The starting design is an 87-residue helical minibinder that rests mainly by its second and third helices against a phage-associated protein from Lactobacillaceae.

Target sequence: MISVSKLISWFIVVNAQKQLEQPQAEKLTQMKLMFLLYYVQGTHLALYNEKAFSNDILAWKYGPAVALVHYRFRGKRVITDNVTTRDEVNYREVNQNDQLLRLVFEVQETFGDKTAAALSRQTMRERPWQATTPSGVIDPQVMKDYFQKHIVEFDD

Starting binder: MSEAVRRIERFIKYAERSPSSKIFVDGADLALDLYAFLDEPNAGSAEFVLNMLREAYKIVTDEEIRRDLEEAIRAFEEAREALRRAE

Co-folded model of the target and the binder:
């Protein structure tokens, strides 16, 4: 497992760079970051049978959520405006873990170009969110099973 | 205060149906900050609501919704100040 703060930093650094290269693209918000972290966690469970990070994924009104992300970024629309030295250190640390890097890169490539609104609708149609009471903790086993069947494609 | 909350809830409903992802996200994030404020009212939580209201106001073009946002901003500025004095 890794601290979710290091994964947050990784996505912040990657998406800050993307925004410089594509200034008209949707900028990263706390909501979209929560969806990307949900896909990291579910993919890690599906591939490796363990969580990527210890934090619960919650079934909030607009989709899967990580409470720490909301508390850190309350009152901010865009979360990529102030990339810190700590974020850059954390980003490099994630990049040195080959397995983790491949996973977060694939999540960013697969879902990172979707809008937050599209990901909200998509995640709310998926079994993990649907099977959980409002504001409840999404069961990692339900995430694992769903991601193995529907999200992660295994080569034969 | 209750009128300001109703104005914000109208915006949240408007945002939920918007084809704009920016407006949708602003409405959703504002909803989170609003309900946190209602659960624990203080100057800090009022400020988080104000910041999101001001961000939404920058991009919304519907004049009735802009009027709702303006009135909500005024109400939360007053609420923040009152809460700060009481703290």
């Amino acid at each position: 497992m890794i601290s979710v703060s290091k994964l947050i930093s990784w996505f912040i650094v990657v998406n800050a760079q993307k925004q410089l290269e594509q200034p008209q693209a949707e900028k990263l918000t706390q909501m979209k970051l929560m969806f990307l972290l949900y896909y990291v966690q579910g993919t890690h469970l599906a591939l490796y049978n363990e969580k990527a990070f210890s934090n619960d994924i919650l079934a909030w009104k607009y989709g899967p959520a990580v409470a720490l992300v909301h508390y850190r970024f309350r009152g901010k629309r865009v979360i990529t405006d102030n990339v810190t030295t700590r974020d850059e250190v954390n980003y490099r640390e994630v990049n040195q873990n080959d397995q983790l890097l491949r996973l977060v890169f694939e999540v960013q490539e697969t879902f990172g170009d979707k809008t937050a609104a599209a990901l909200s609708r998509q995640t709310m149609r998926e079994r993990p969110w649907q099977a959980t009471t409002p504001s409840g903790v999404i069961d990692p086993q339900v995430m694992k099973d769903y991601f193995q069947k529907h999200i992660v494609e295994f080569d034969d | 205060m209750s009128e300001a909350v109703r104005r914000i809830e109208r915006f949240i409903k408007y945002a939920e149906r918007s084809p704009s992802s920016k407006i949708f996200v602003d409405g959703a994030d504002l909803a989170l900050d609003l309900y946190a404020f209602l659960d624990e009212p203080n100057a800090g939580s009022a400020e988080f609501v104000l910041n999101m209201l001001r961000e939404a106001y920058k991009i919304v073009t519907d004049e009735e919704i802009r009027r709702d946002l303006e009135e909500a901003i005024r109400a939360f500025e007053e609420a923040r100040e009152a809460l700060r004095r009481a703290e």

Along the binder's second helix, Ser21 and Phe24 meet the target around Ala117, Ala28 lies against target Met31 and Tyr62, and Leu32 touches target Trp60 and His70. The third helix covers the target loop from Arg74 to Arg77, and binder Asp26 and Glu55 form salt bridges with that Arg77.

Every structure and binding verdict here comes from computation, not experiment. Each step makes one binder mutation in the template, the best design so far.

What happens on changing serine 21 to tyrosine?

Result: Predicted binding is about the same, and the template stays. Serine touches target Thr115 and hydrogen-bonds to target Glu26 and the Ala117 backbone. Tyrosine finds no lasting partner and the binder sits differently, so these contacts do not explain the tie.

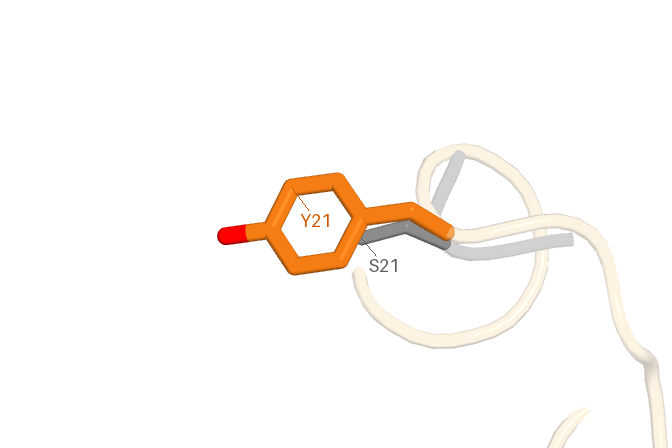
Serine 21 to tyrosine, with the old binder laid onto the new pose, the old side chain gray and the new orange; target residues, blue elsewhere, are too distant to be drawn. Throughout, dashed lines are the polar contacts of just the one model drawn; some don't hold up in repeat predictions, and the text doesn't count them.

How does leucine 32 to threonine fare?

Result: The predicted effect is strongly negative. Leucine rests against target Trp60 and His70, whereas with threonine the binder cannot be placed reliably. A shorter, more polar side chain probably covers those rings poorly.

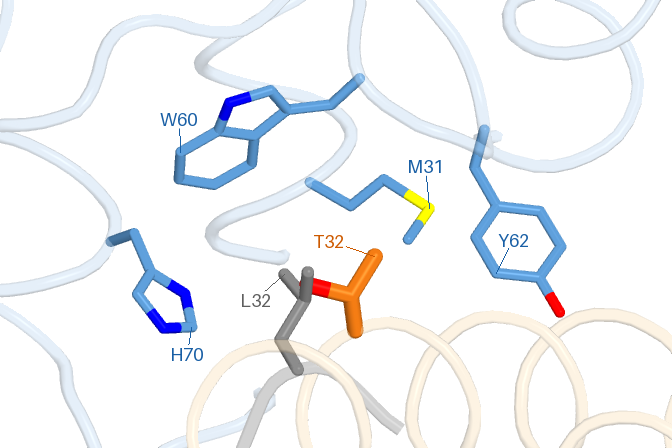
Leucine 32 to threonine, with target Met31, Trp60, Tyr62 and His70.

What about its neighbor, aspartate 33 to threonine?

Result: This is a poorer predicted binder. Aspartate hydrogen-bonds to the backbone of target Gly75, while threonine only grazes that residue and His70. A new contact between binder Ala31 and target Tyr62 apparently does not compensate.

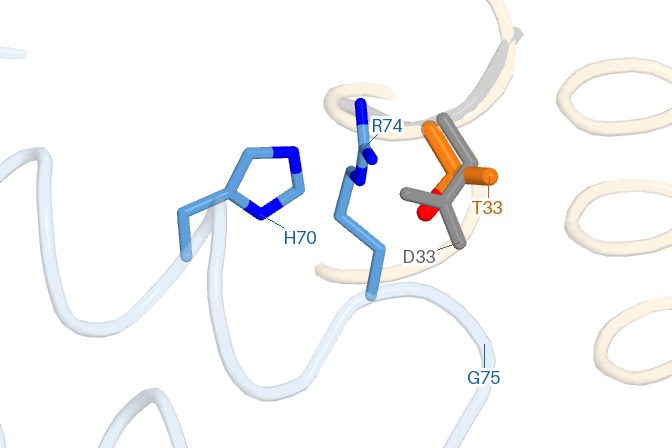
Aspartate 33 to threonine, with target His70, Arg74 and Gly75.

And aspartate 33 to isoleucine?

Result: The design is expected to be a much weaker binder. Isoleucine's side chain cannot make aspartate's hydrogen bond to target Gly75, and no dependable pose emerges. Like threonine, it branches close to the backbone, which may also suit the helix poorly.

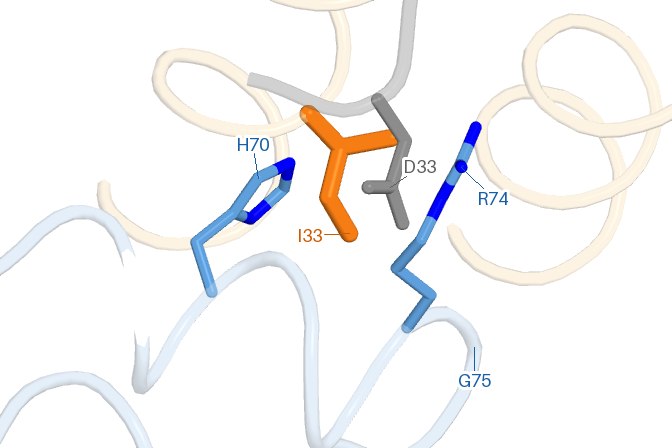
Aspartate 33 to isoleucine, beside target His70, Arg74 and Gly75.

What follows from leucine 32 to aspartate?

Result: It gives a far poorer predicted binder. Leucine's fit against target Trp60 and His70 gives way to an uncertain placement of the binder. Burying a short, charged group against these rings is probably costly.

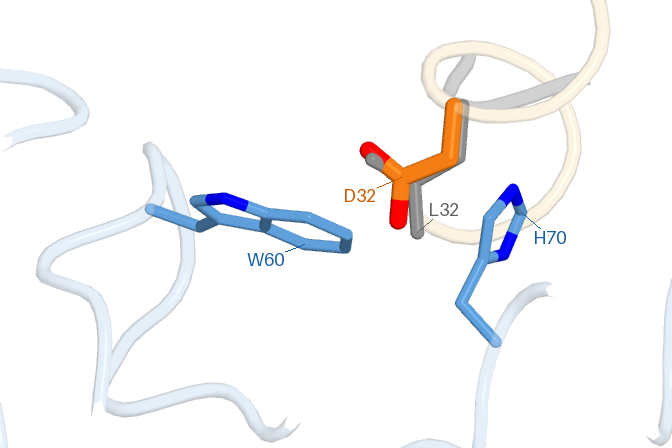
Leucine 32 to aspartate, with target Trp60 and His70.

What does valine 25 to methionine do, earlier in the second helix?

Result: The predicted effect is negative. Valine touches target Thr29, while methionine reaches target Met31 and Ala116. Binder Ala31 and Leu32 gain contacts, but Ser21 loses its bond to target Ala117, and binder Ala28 and Asp29 part from target Met31 and Gln30, respectively. The longer side chain may displace its neighbors.

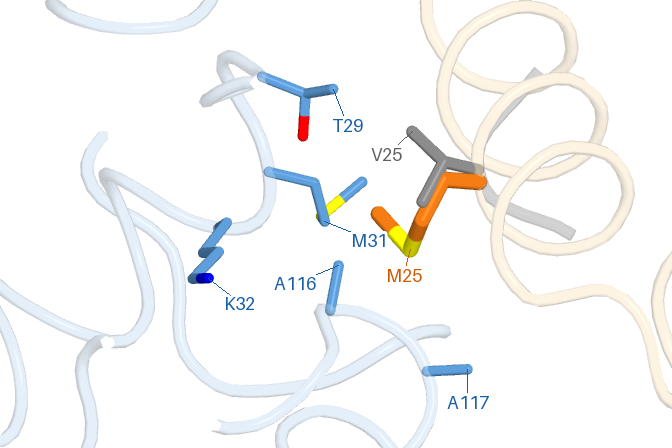
Valine 25 to methionine, among target Thr29, Met31, Lys32, Ala116 and Ala117.

How does leucine 32 to alanine compare with the template?

Result: A weaker binder is expected. Alanine loses target Trp60 and scarcely reaches His70, although binder Phe24 picks up target Tyr62. A methyl group seems too small to fill leucine's place.

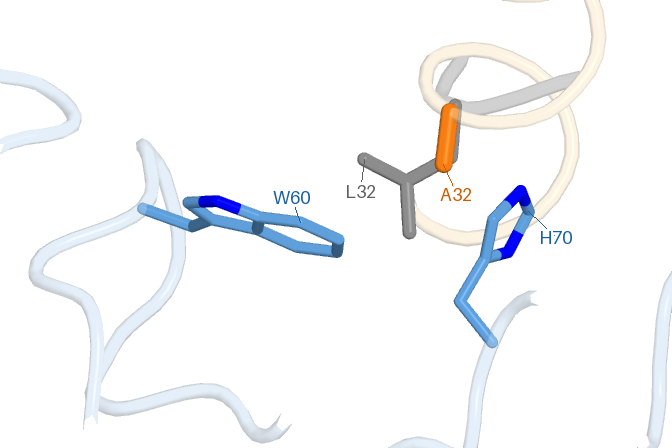
Leucine 32 to alanine, with target Trp60 and His70.

In the third helix, what comes of isoleucine 59 to tyrosine?

Result: The predicted effect is neutral, so the starting design remains the template. Isoleucine lies against target Arg77, which tyrosine only brushes. Binder Lys22 now meets that arginine, perhaps offsetting the loss.

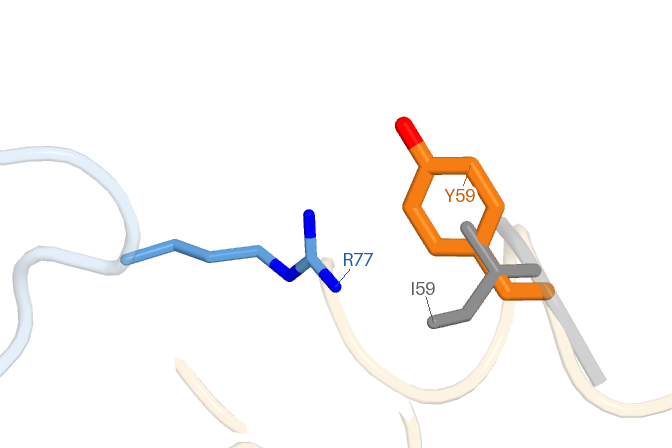
Isoleucine 59 to tyrosine, with target Arg77.

What happens with serine 21 to aspartate?

Result: This is a better predicted binder, and it becomes the template. Aspartate gives up serine's bond to target Glu26, keeps the links to Thr115 and Ala117, and adds both contact and a backbone hydrogen bond with target Ala116. These alanines begin a target helix, where exposed backbone NH groups likely welcome a negative charge.

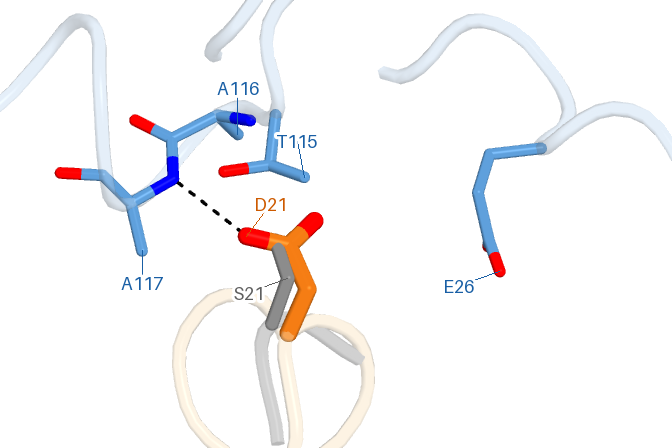
Serine 21 to aspartate, with target Glu26, Thr115, Ala116 and Ala117.

How does the template respond to alanine 28 to valine?

Result: The predicted effect is negative and large. Valine touches target Met31 and Tyr62, just as alanine does. Binder Asp21 loses its close fit against target Ala116, while binder Met52 gains target Arg77. Crowding is plausible, but these modest shifts do not explain so large a drop.

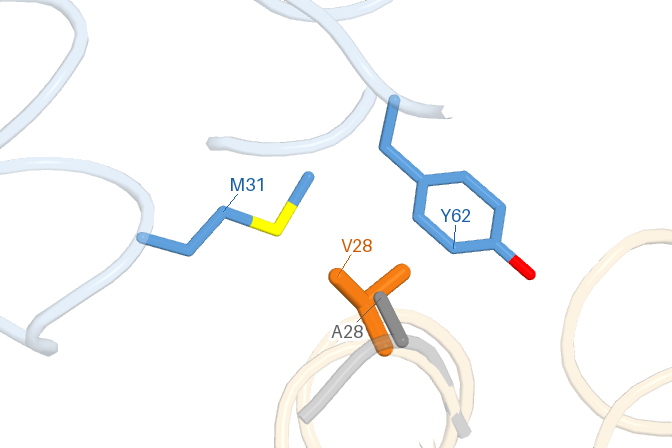
Alanine 28 to valine, with target Met31 and Tyr62.

What about leucine 32 to serine?

Result: This step yields a much poorer predicted binder. Serine misses target Trp60 and only skims His70, and binder Phe48 loses target Gly75. As with threonine and aspartate, a small polar group seems a poor substitute for leucine's hydrophobic surface.

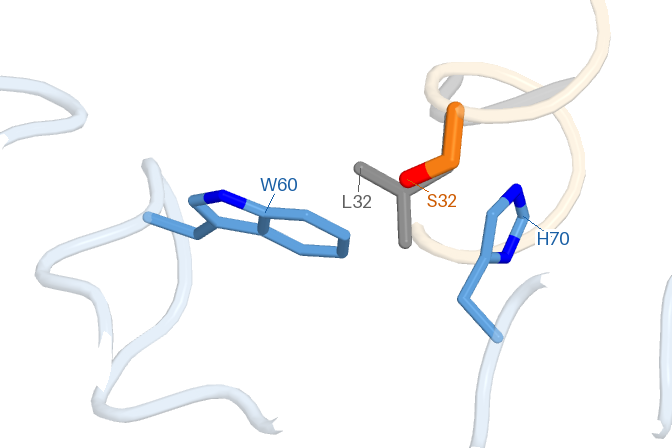
Leucine 32 to serine, with target Trp60 and His70.

Midway along the second helix, what does aspartate 29 to leucine do?

Result: The predicted effect is positive, and Leu29 joins Asp21 in the template. Leucine keeps the contact with target Gln30 and also reaches Arg77. Binder Val25 now touches that arginine too, while Glu55 loses its backbone hydrogen bond with it. Nonpolar contact along the arginine's carbon chain may account for the gain.

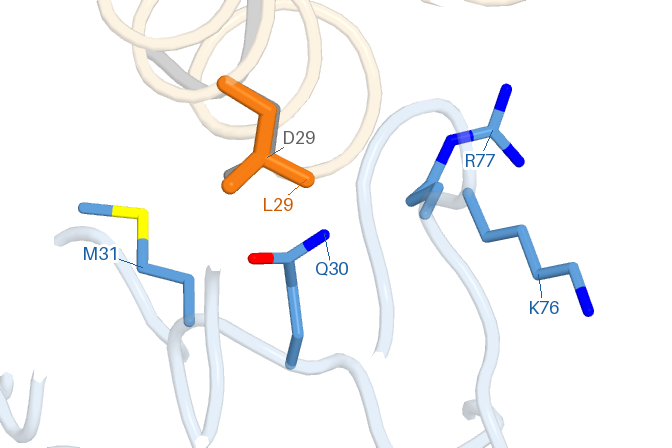
Aspartate 29 to leucine, with target Gln30, Met31, Lys76 and Arg77.

How does leucine 32 to tyrosine fare?

Result: The design is expected to be a stronger binder and becomes the template. Tyrosine retains target Trp60 and His70, adds contact with target Tyr62 and hydrogen-bonds to its backbone. The ring probably supplies the bulk that smaller replacements lack, while carrying a hydroxyl far enough to find a partner. Elsewhere, binder Lys22 gains target Arg77 and binder Phe24 gains target Ala116, while binder Leu29, Asp33 and Met52 lose their links to target Arg77, Gly75 and Lys76, respectively.

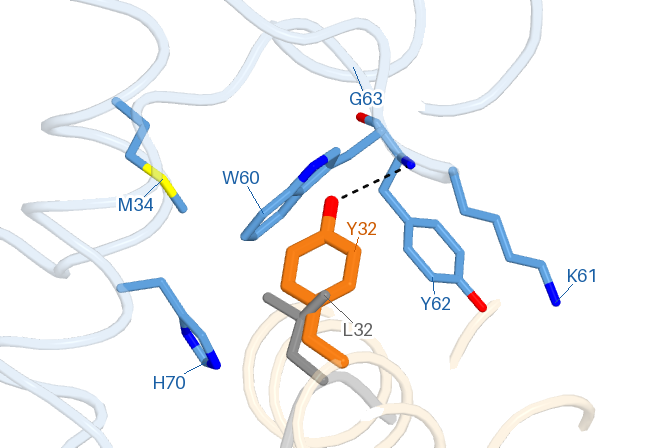
Leucine 32 to tyrosine, among target Met34, Trp60, Lys61, Tyr62, Gly63 and His70.

What follows from aspartate 21 to lysine?

Result: A far weaker binder is expected. Lysine still touches target Thr115 but loses the backbone bonds to Ala116 and Ala117. Binder Lys22 and Phe24 lose their new contacts, though Leu29, Asp33 and Phe48 regain earlier ones. A positive charge probably suits the start of the target helix poorly.

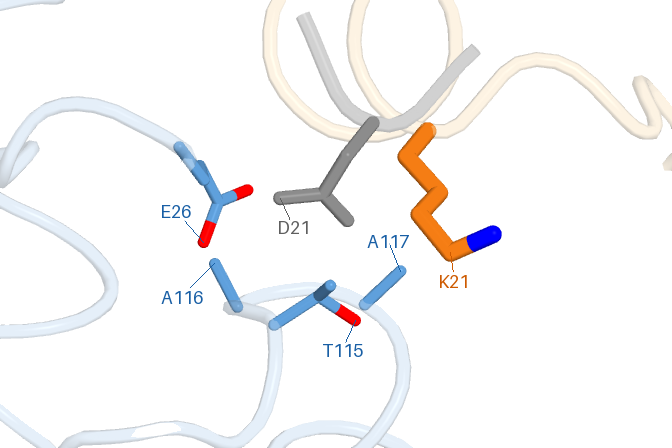
Aspartate 21 to lysine, with target Glu26, Thr115, Ala116 and Ala117.

What comes of aspartate 21 to valine?

Result: The predicted effect is strongly negative, and the template keeps Asp21. Valine holds none of aspartate's contacts with target Thr115 through Ala117, presumably because its side chain cannot accept hydrogen bonds. Binder Phe24 also slips from target Ala116, and binder Lys22 and Asp26 no longer nestle against target Arg77.

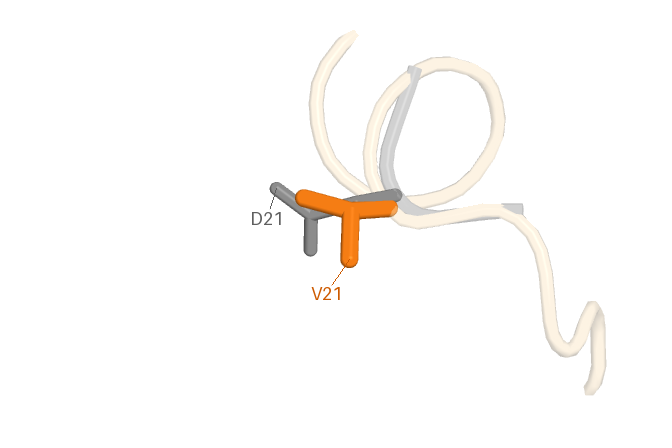
Aspartate 21 to valine, with the old binder laid onto the new pose and no target residue near enough to be drawn.

The best design overall combines serine 21 to aspartate, aspartate 29 to leucine and leucine 32 to tyrosine. It is a far better predicted binder than the start, with a confidently modelled interface.

Final binder: MSEAVRRIERFIKYAERSPSDKIFVDGALLAYDLYAFLDEPNAGSAEFVLNMLREAYKIVTDEEIRRDLEEAIRAFEEAREALRRAE

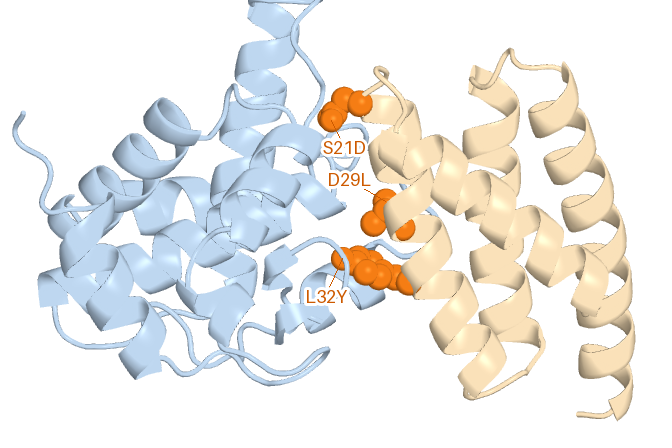
The whole final complex, with the target pale blue, the binder pale orange and the side chains that differ from the start as orange spheres.

Against this target, the predictions favor an interface carried by the binder's second helix. Position 21 does best with a short, negatively charged hydrogen-bond acceptor facing the backbone of target Ala116 and Ala117. Position 29 prefers nonpolar leucine to aspartate beside target Gln30. Position 32 favors a large side chain against target Trp60 and His70, especially tyrosine, which also bonds to the backbone of target Tyr62. Binder Asp26 and Glu55 keep their salt bridges to target Arg77, though no step tests them.

The predictions argue against small side chains at binder position 32, particularly polar ones, and against lysine or valine at 21. They also favor keeping alanine over bulkier valine at 28, valine over longer methionine at 25, and aspartate over threonine or isoleucine at 33.